Engineer: The target is a HicB-like antitoxin domain protein from Planctomycetota, and the binder is an 81-residue minibinder.

Target: MQSKDLTKILKEDVLRKAEKIVAGYKITIEPNQRFSFVGSAVEFPTVLGRGKTQEECLKDTQEALKVAAATMLHFGGNPPKPAPAQSRTEQVNVRVTSAEKDLMTKAAKSLGFRGVGDFIRNTIMECVKSITGA

Starting binder: EKEPLTIREFAKLAQGLITILTHPEFIKNPEEVVELFKEFAKKFLEQPNPEKEEAIDRLIEALDRAGYDDPEEVLEEFIKD

Computed backbone of the complex, before any changes:
């Protein structure tokens, strides 16, 4: 498959299906020094919208989420289902020694993670997937 | 009639590709996604365009949110091949 067929990837049927899925996503808009406003959804944490106003940012975020979901559908993936009752509102706290934190921080950087929190979450969720077979 | 994708439309598609690349559990064949991202990056980097800088900034922010400590270096590595 060639990337030159991108208009086929964005077919109306796939876009319509993606739009229905992302319609249930809760969009959070936050001020941001670089972009004025940044929009995101917990279901798709790496997708962002941006805009000079909150309205522009909302529209950009909605479109970005729709395109990301459509792209995932095209490659045979499954976009995350909307989580209207379940969002990342929970924290799990653990106390570590200074030496443990330093090792975790160095490992996170060595493996290309943004920071310790992202490293911990991804590593633990991979372990959970292995246990559950997901 | 559909028109060719604009640079802004390509940037949004690239965010989808970045999402897939950082979560390979979502796809069956990540090699196709890597190839498509490289072709997209070449098209962006070859064009002098004000929207190019905005698109690059958006990609860098998406990589940062994916948990990469050095998103500029990661982007360069994706297009080095």

What is the site like?

Analyst: It spans a target helix from D60 to F75, a loop and strand from F44 to R50, and the N-terminal region. All structures and outcomes here are computed by comparing predicted interfaces, not measured.

Engineer: Is L36M, I60V, E61L and R65N an upgrade or a downgrade on the starting baseline?

Analyst: A sideways move in the prediction, so the baseline stays. L61 adds target F35 to its L48 contact, but M36 loses target L6 and N65 leaves target T46. V60 makes no steady contact. The pose shifts, and gains and losses may cancel.

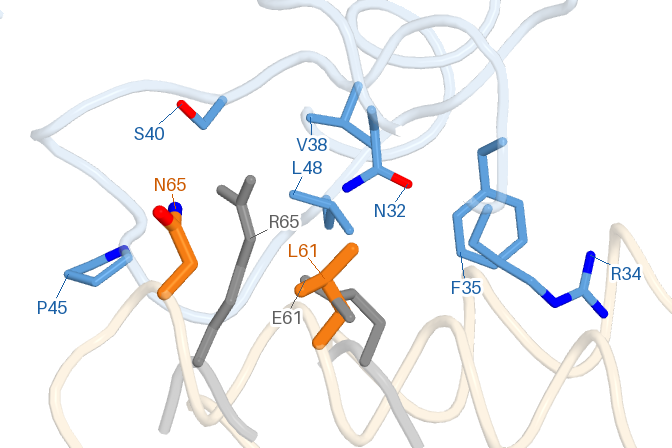
R65N and E61L near target F35, P45 and L48, with old side chains gray, new ones orange and target residues blue. Each close-up shows one of several predicted models, with close polar atoms joined by dashes; only those that persist from model to model count as bonds in the text.

Engineer: Is binding preserved, improved or reduced after H23D, V33I, E39Q and A66T?

Analyst: Predicted to be reduced, with no reliable placement of the binder. Only V33 has a firm baseline contact, with target F75. Isoleucine might crowd it, but the cause is unresolved.

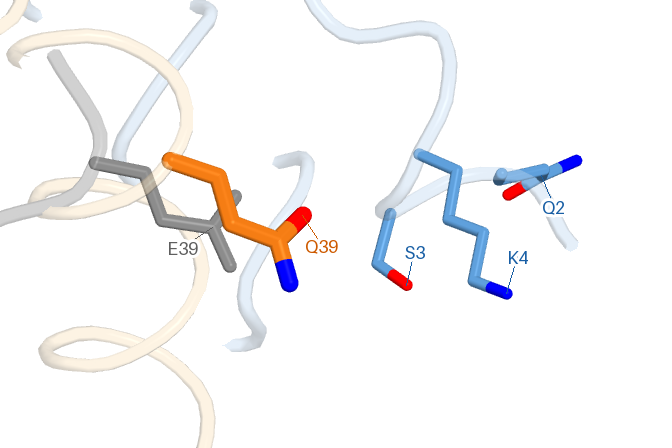
E39Q near target Q2, S3 and K4.

Engineer: Say we make L5V, L13Y, E54D and E61I. Gain, loss or no real change?

Analyst: A predicted loss, and the pose is uncertain. Baseline L13 rests against target L6 and V67, where tyrosine may be too bulky. Shortening E54 could also strain its salt bridge to target R50.

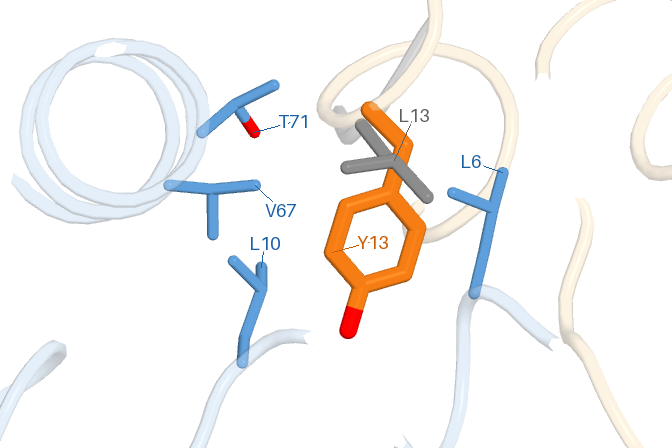
L13Y near target L6, L10, V67 and T71.

Engineer: With I20E, L36M and R65N, does it hold on as well?

Analyst: No, less well in the model, with no dependable pose. I20E is the likeliest cause: it puts a charge where isoleucine meets target T71 and M72, and the other two changes appear in the earlier neutral variant.

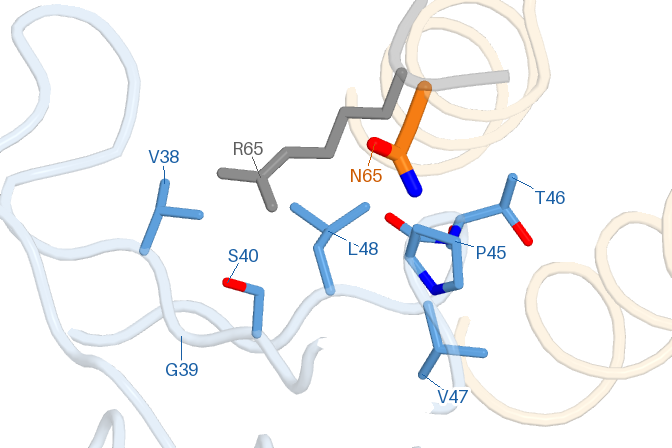
R65N laid onto the earlier design's pose, near target P45, T46 and L48.

Engineer: Q15V with F26M: upgrade or downgrade?

Analyst: A predicted downgrade, without a clear binding position. Valine's side chain cannot make Q15's hydrogen bond to the target L48 backbone, and methionine removes the ring lying against target M72. Either could matter.

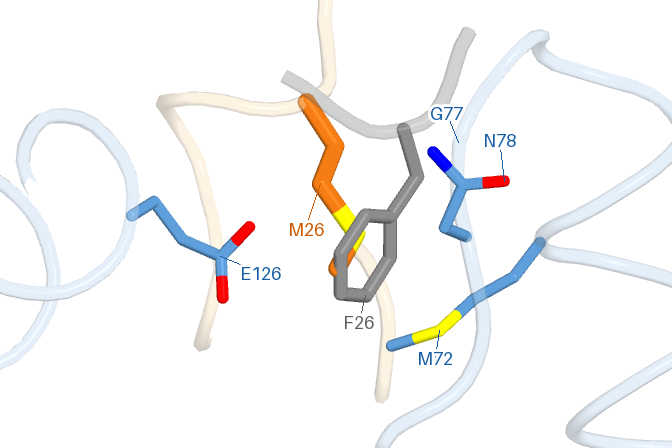
F26M near target M72, G77 and N78.

Engineer: What happens to binding after E54A, R58D, A62I and D64H?

Analyst: It is predicted to fall, and the pose is unreliable. The changes remove two baseline salt bridges, E54 to target R50 and R58 to target D60. D58 might also repel that target aspartate.

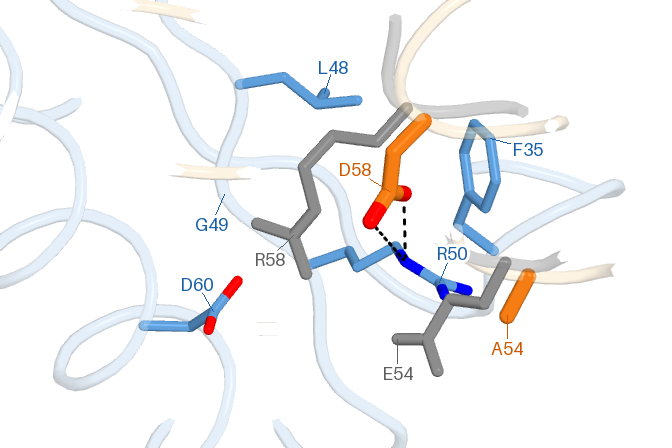
R58D and E54A near target L48, R50 and D60.

Engineer: Gain or loss from I20L, E61D and Y68N?

Analyst: A computed loss, with no trustworthy pose. Leucine alters the shape facing target T71 and M72, and aspartate offers less carbon surface to target L48. Y68 only grazes target R114 to begin with. No single cause stands out.

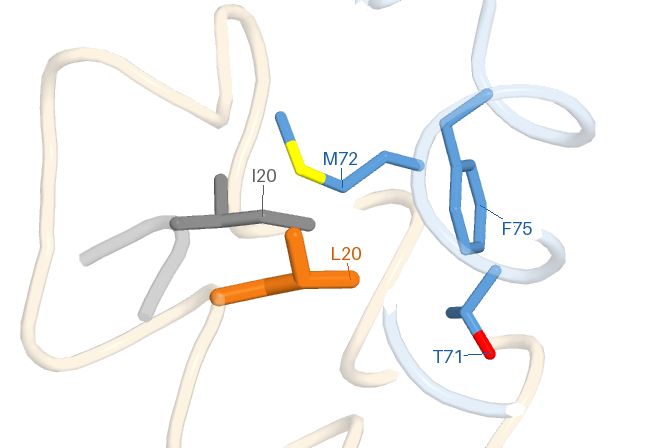
I20L near target T71, M72 and F75.

Engineer: Does the Q15W, I27S and E54W variant keep its hold?

Analyst: It holds less well in the prediction, and its placement is doubtful. Tryptophans replace both the glutamine bonded to target L48 and the glutamate paired with target R50, plausibly disrupting both. I27 only brushes target F75 in the baseline.

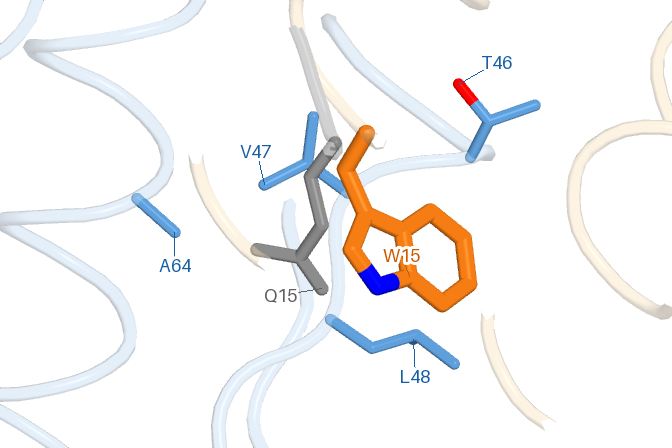
Q15W near target T46, V47, L48 and A64.

Engineer: Are T19F, V33A and L36M an upgrade or a downgrade?

Analyst: A predicted upgrade, and the new baseline. T19 touches target F44 and hydrogen-bonds to T46. F19 gives up that bond but spreads across target F44, P45, T46, M72 and P80. A33 and M36 both keep target F75. Covering that largely nonpolar patch probably helps, though the ring is not tested alone.

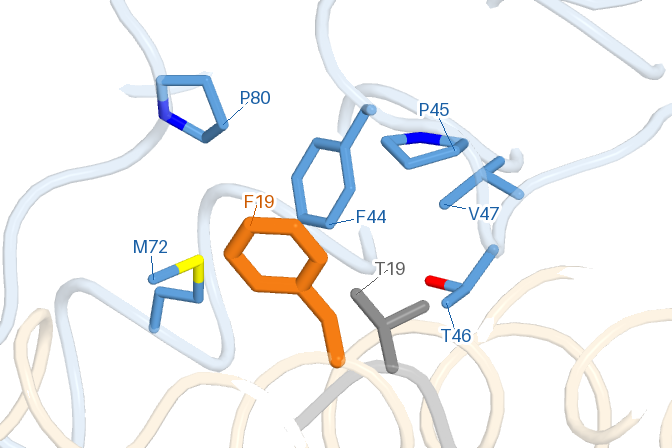
T19F near target F44, P45, T46, M72 and P80.

Engineer: How does binding respond to K12H, I27V, A62G and R65N?

Analyst: It improves in the model, and all four carry forward. H12 trades lysine's salt bridge with target D60 for a hydrogen bond and adds contact with target E63, while binder R8 now pairs with D60. N65 bonds to the target P45 backbone. V27 keeps its partners, and G62 loosens from target T46. The new polar contacts may explain the gain.

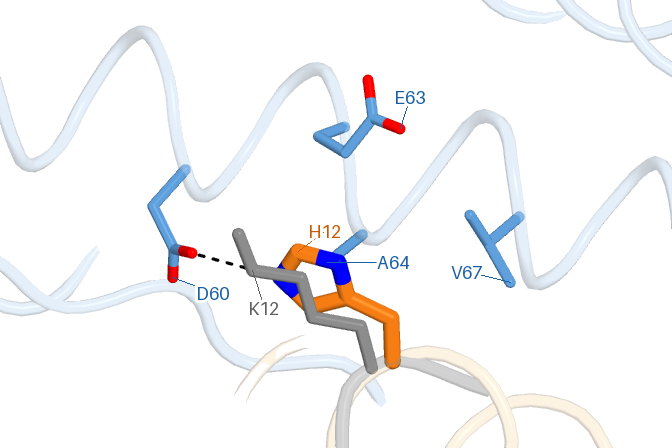
K12H near target D60, E63, A64 and V67, with the old binder laid onto the new pose.

Engineer: Say we introduce Q15N and F19L. Gain or loss?

Analyst: A large predicted loss. The shorter N15 no longer bonds to the target L48 backbone or rests on V47. L19 keeps target F44 and M72 but loses P80, and the pose shifts. Reach seems to matter, at one position or both.

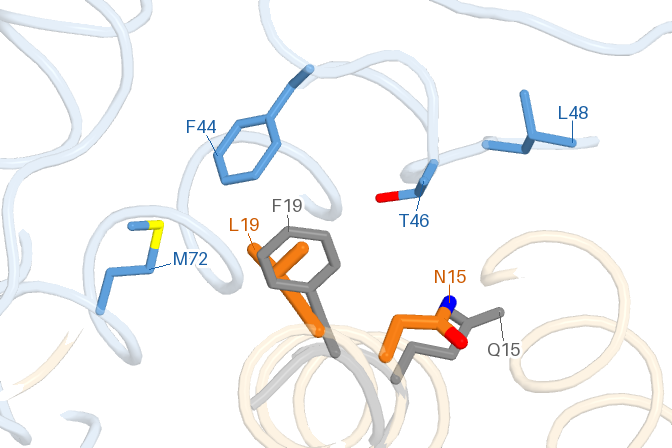
F19L and Q15N near target F44, T46, L48 and M72, with the old binder laid onto the new pose.

Engineer: Does it hold as well with H12K, Q15L and R58M?

Analyst: No, far less well in the prediction. K12 regains its salt bridge to target D60 but loses E63. M58 lies against target F35 and L48, giving up arginine's bridge to D60. Both Q15 and R58 hydrogen-bond to the target L48 backbone in the baseline, and losing the two bonds together may be costly.

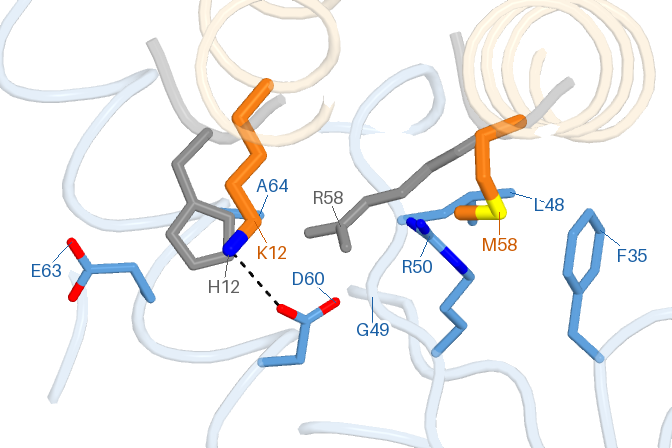
R58M and H12K near target F35, L48, R50, D60 and E63.

Engineer: F19L with A33K: upgrade or downgrade?

Analyst: A large predicted downgrade, with no settled pose. The ring against target F44, M72 and P80 goes, and a long, charged side chain replaces the alanine beside target F75. Both F19L variants fare badly, which suggests the ring matters without isolating it.

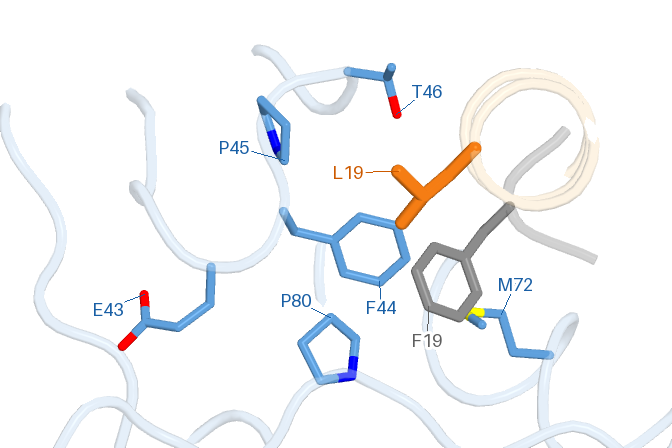
F19L near target F44, M72 and P80.

Engineer: Is binding preserved, improved or reduced with Q15H, E61F, A66V and D69N?

Analyst: Greatly reduced in the model. H15 keeps the bond to the target L48 backbone and adds contacts. F61 loses target F35, V66 loses target T46, and N69 stays clear. These contacts do not readily explain so large a drop.

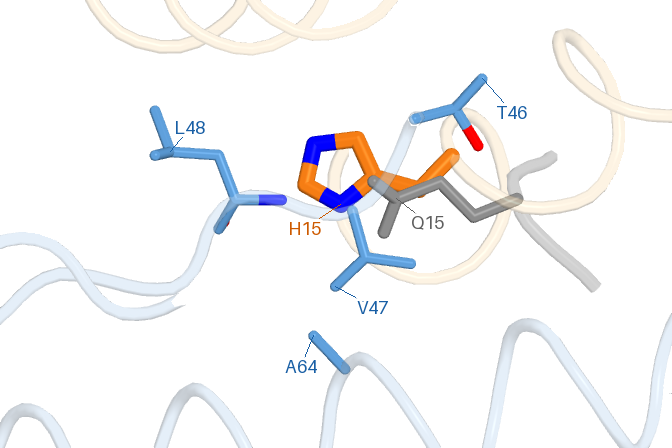
Q15H near target T46, V47, L48 and A64.

Engineer: Gain or loss if we make E3R, A33Y, E54R and D69A?

Analyst: A large computed loss. R54 loses target F35 and the salt bridge to R50, which it may now repel. Y33 still meets target F75, but its bulk could contribute to the shift in pose. R3 and A69 make no lasting contact.

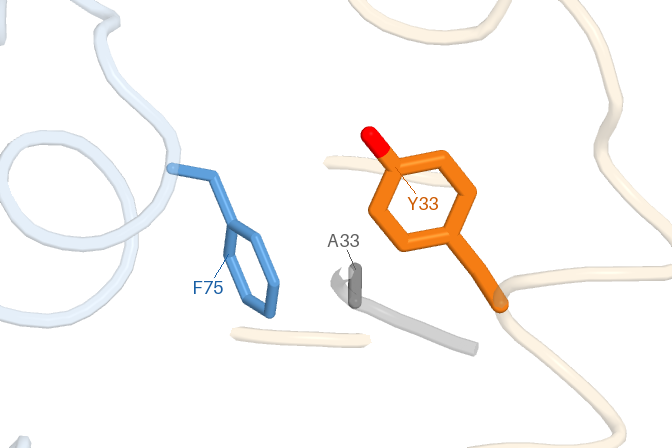
A33Y near target F75, with the old binder laid onto the new pose.

Engineer: Does the P4F and A11I variant hold on as well?

Analyst: Yes, and the model has it even better, so it becomes the baseline. Neither new side chain steadily touches the target. The salt bridge to target R50 passes from E54 to E61, but the contacts leave the gain unexplained.

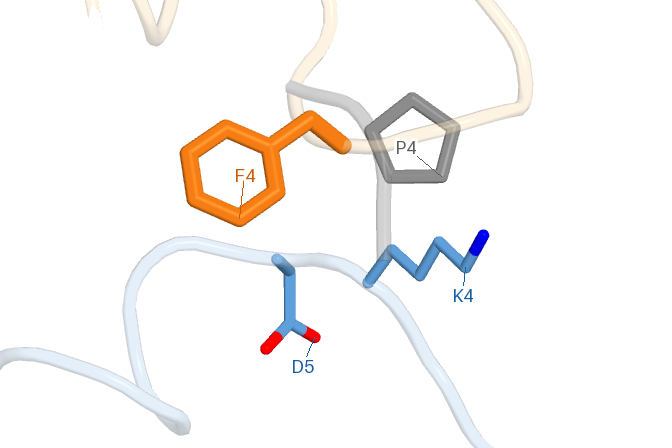
P4F near target K4 and D5.

Engineer: Upgrade or downgrade with E9Q, N29M, R58M and E61L?

Analyst: A predicted upgrade, and all four are kept. M58 and L61 give up their salt bridges and together cover target F35 and L48, with L61 also reaching V38. E54 resumes pairing with target R50. M29 keeps its backbone bond to target F75, while Q9 leaves target L6. The nonpolar cluster may help, but context seems important: R58M and E61L appear separately in a much weaker variant and a neutral one.

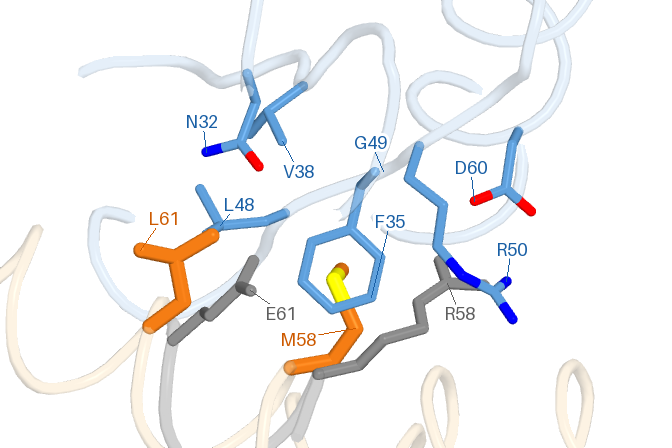
R58M and E61L near target F35, V38, L48 and R50.

Engineer: What happens to binding after I18F, H23Q and E77D?

Analyst: It is predicted to drop sharply. F18 meets target T46 as isoleucine does, Q23 only skims target R114, and D77 stays clear. Elsewhere, I20 and V27 lose target F75, and L13 loses target L6. The larger ring may disturb the fit, but that is uncertain.

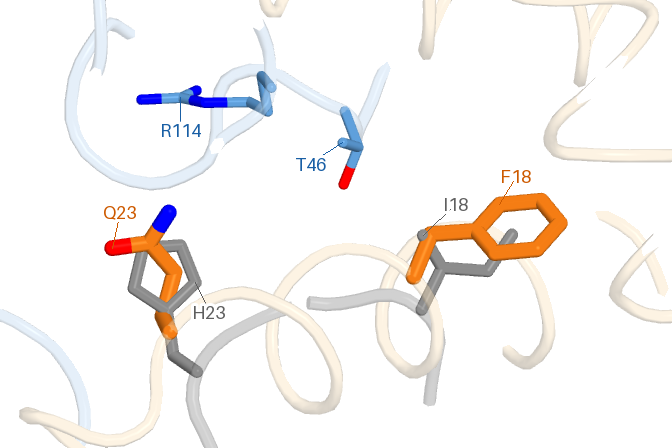
I18F and H23Q near target T46 and R114.

Engineer: Which design comes out best?

Analyst: The baseline completed by E9Q, N29M, R58M and E61L. It is predicted to bind far better than the start, with a confidently modelled interface.

Final binder: EKEFLTIRQFIHLAQGLIFILTHPEFVKMPEEAVEMFKEFAKKFLEQPNPEKEEAIDMLILGLDNAGYDDPEEVLEEFIKD

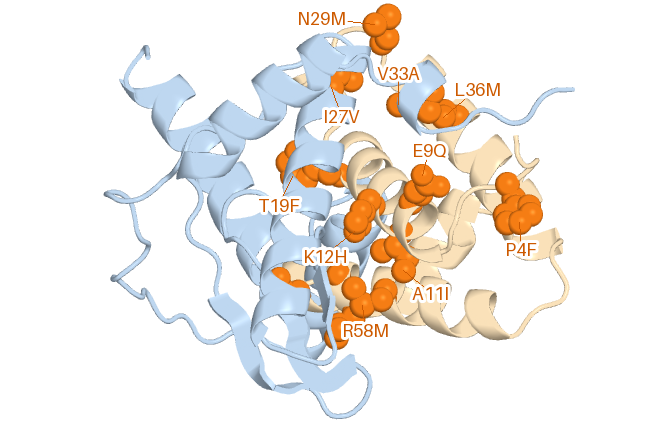
The final complex, with the target pale blue, the binder pale orange and side chains that differ from the start as orange spheres.

Engineer: So what does this target want from a binder?

Analyst: The predictions favor three nonpolar groups: F19 against target F44, M72 and P80; L17, I20, V27, M36 and a small A33 around target F75; and M58 with L61 over target F35 and L48.

They also favor well-placed polar partners: Q15 and N65 for the target backbone at L48 and P45, H12 and R8 for target D60, and E54 for target R50.

They argue against replacing Q15 or E54, shrinking F19, putting a charge at binder position 20, or enlarging position 33. Changes always come in groups here, so each single-position preference remains an inference.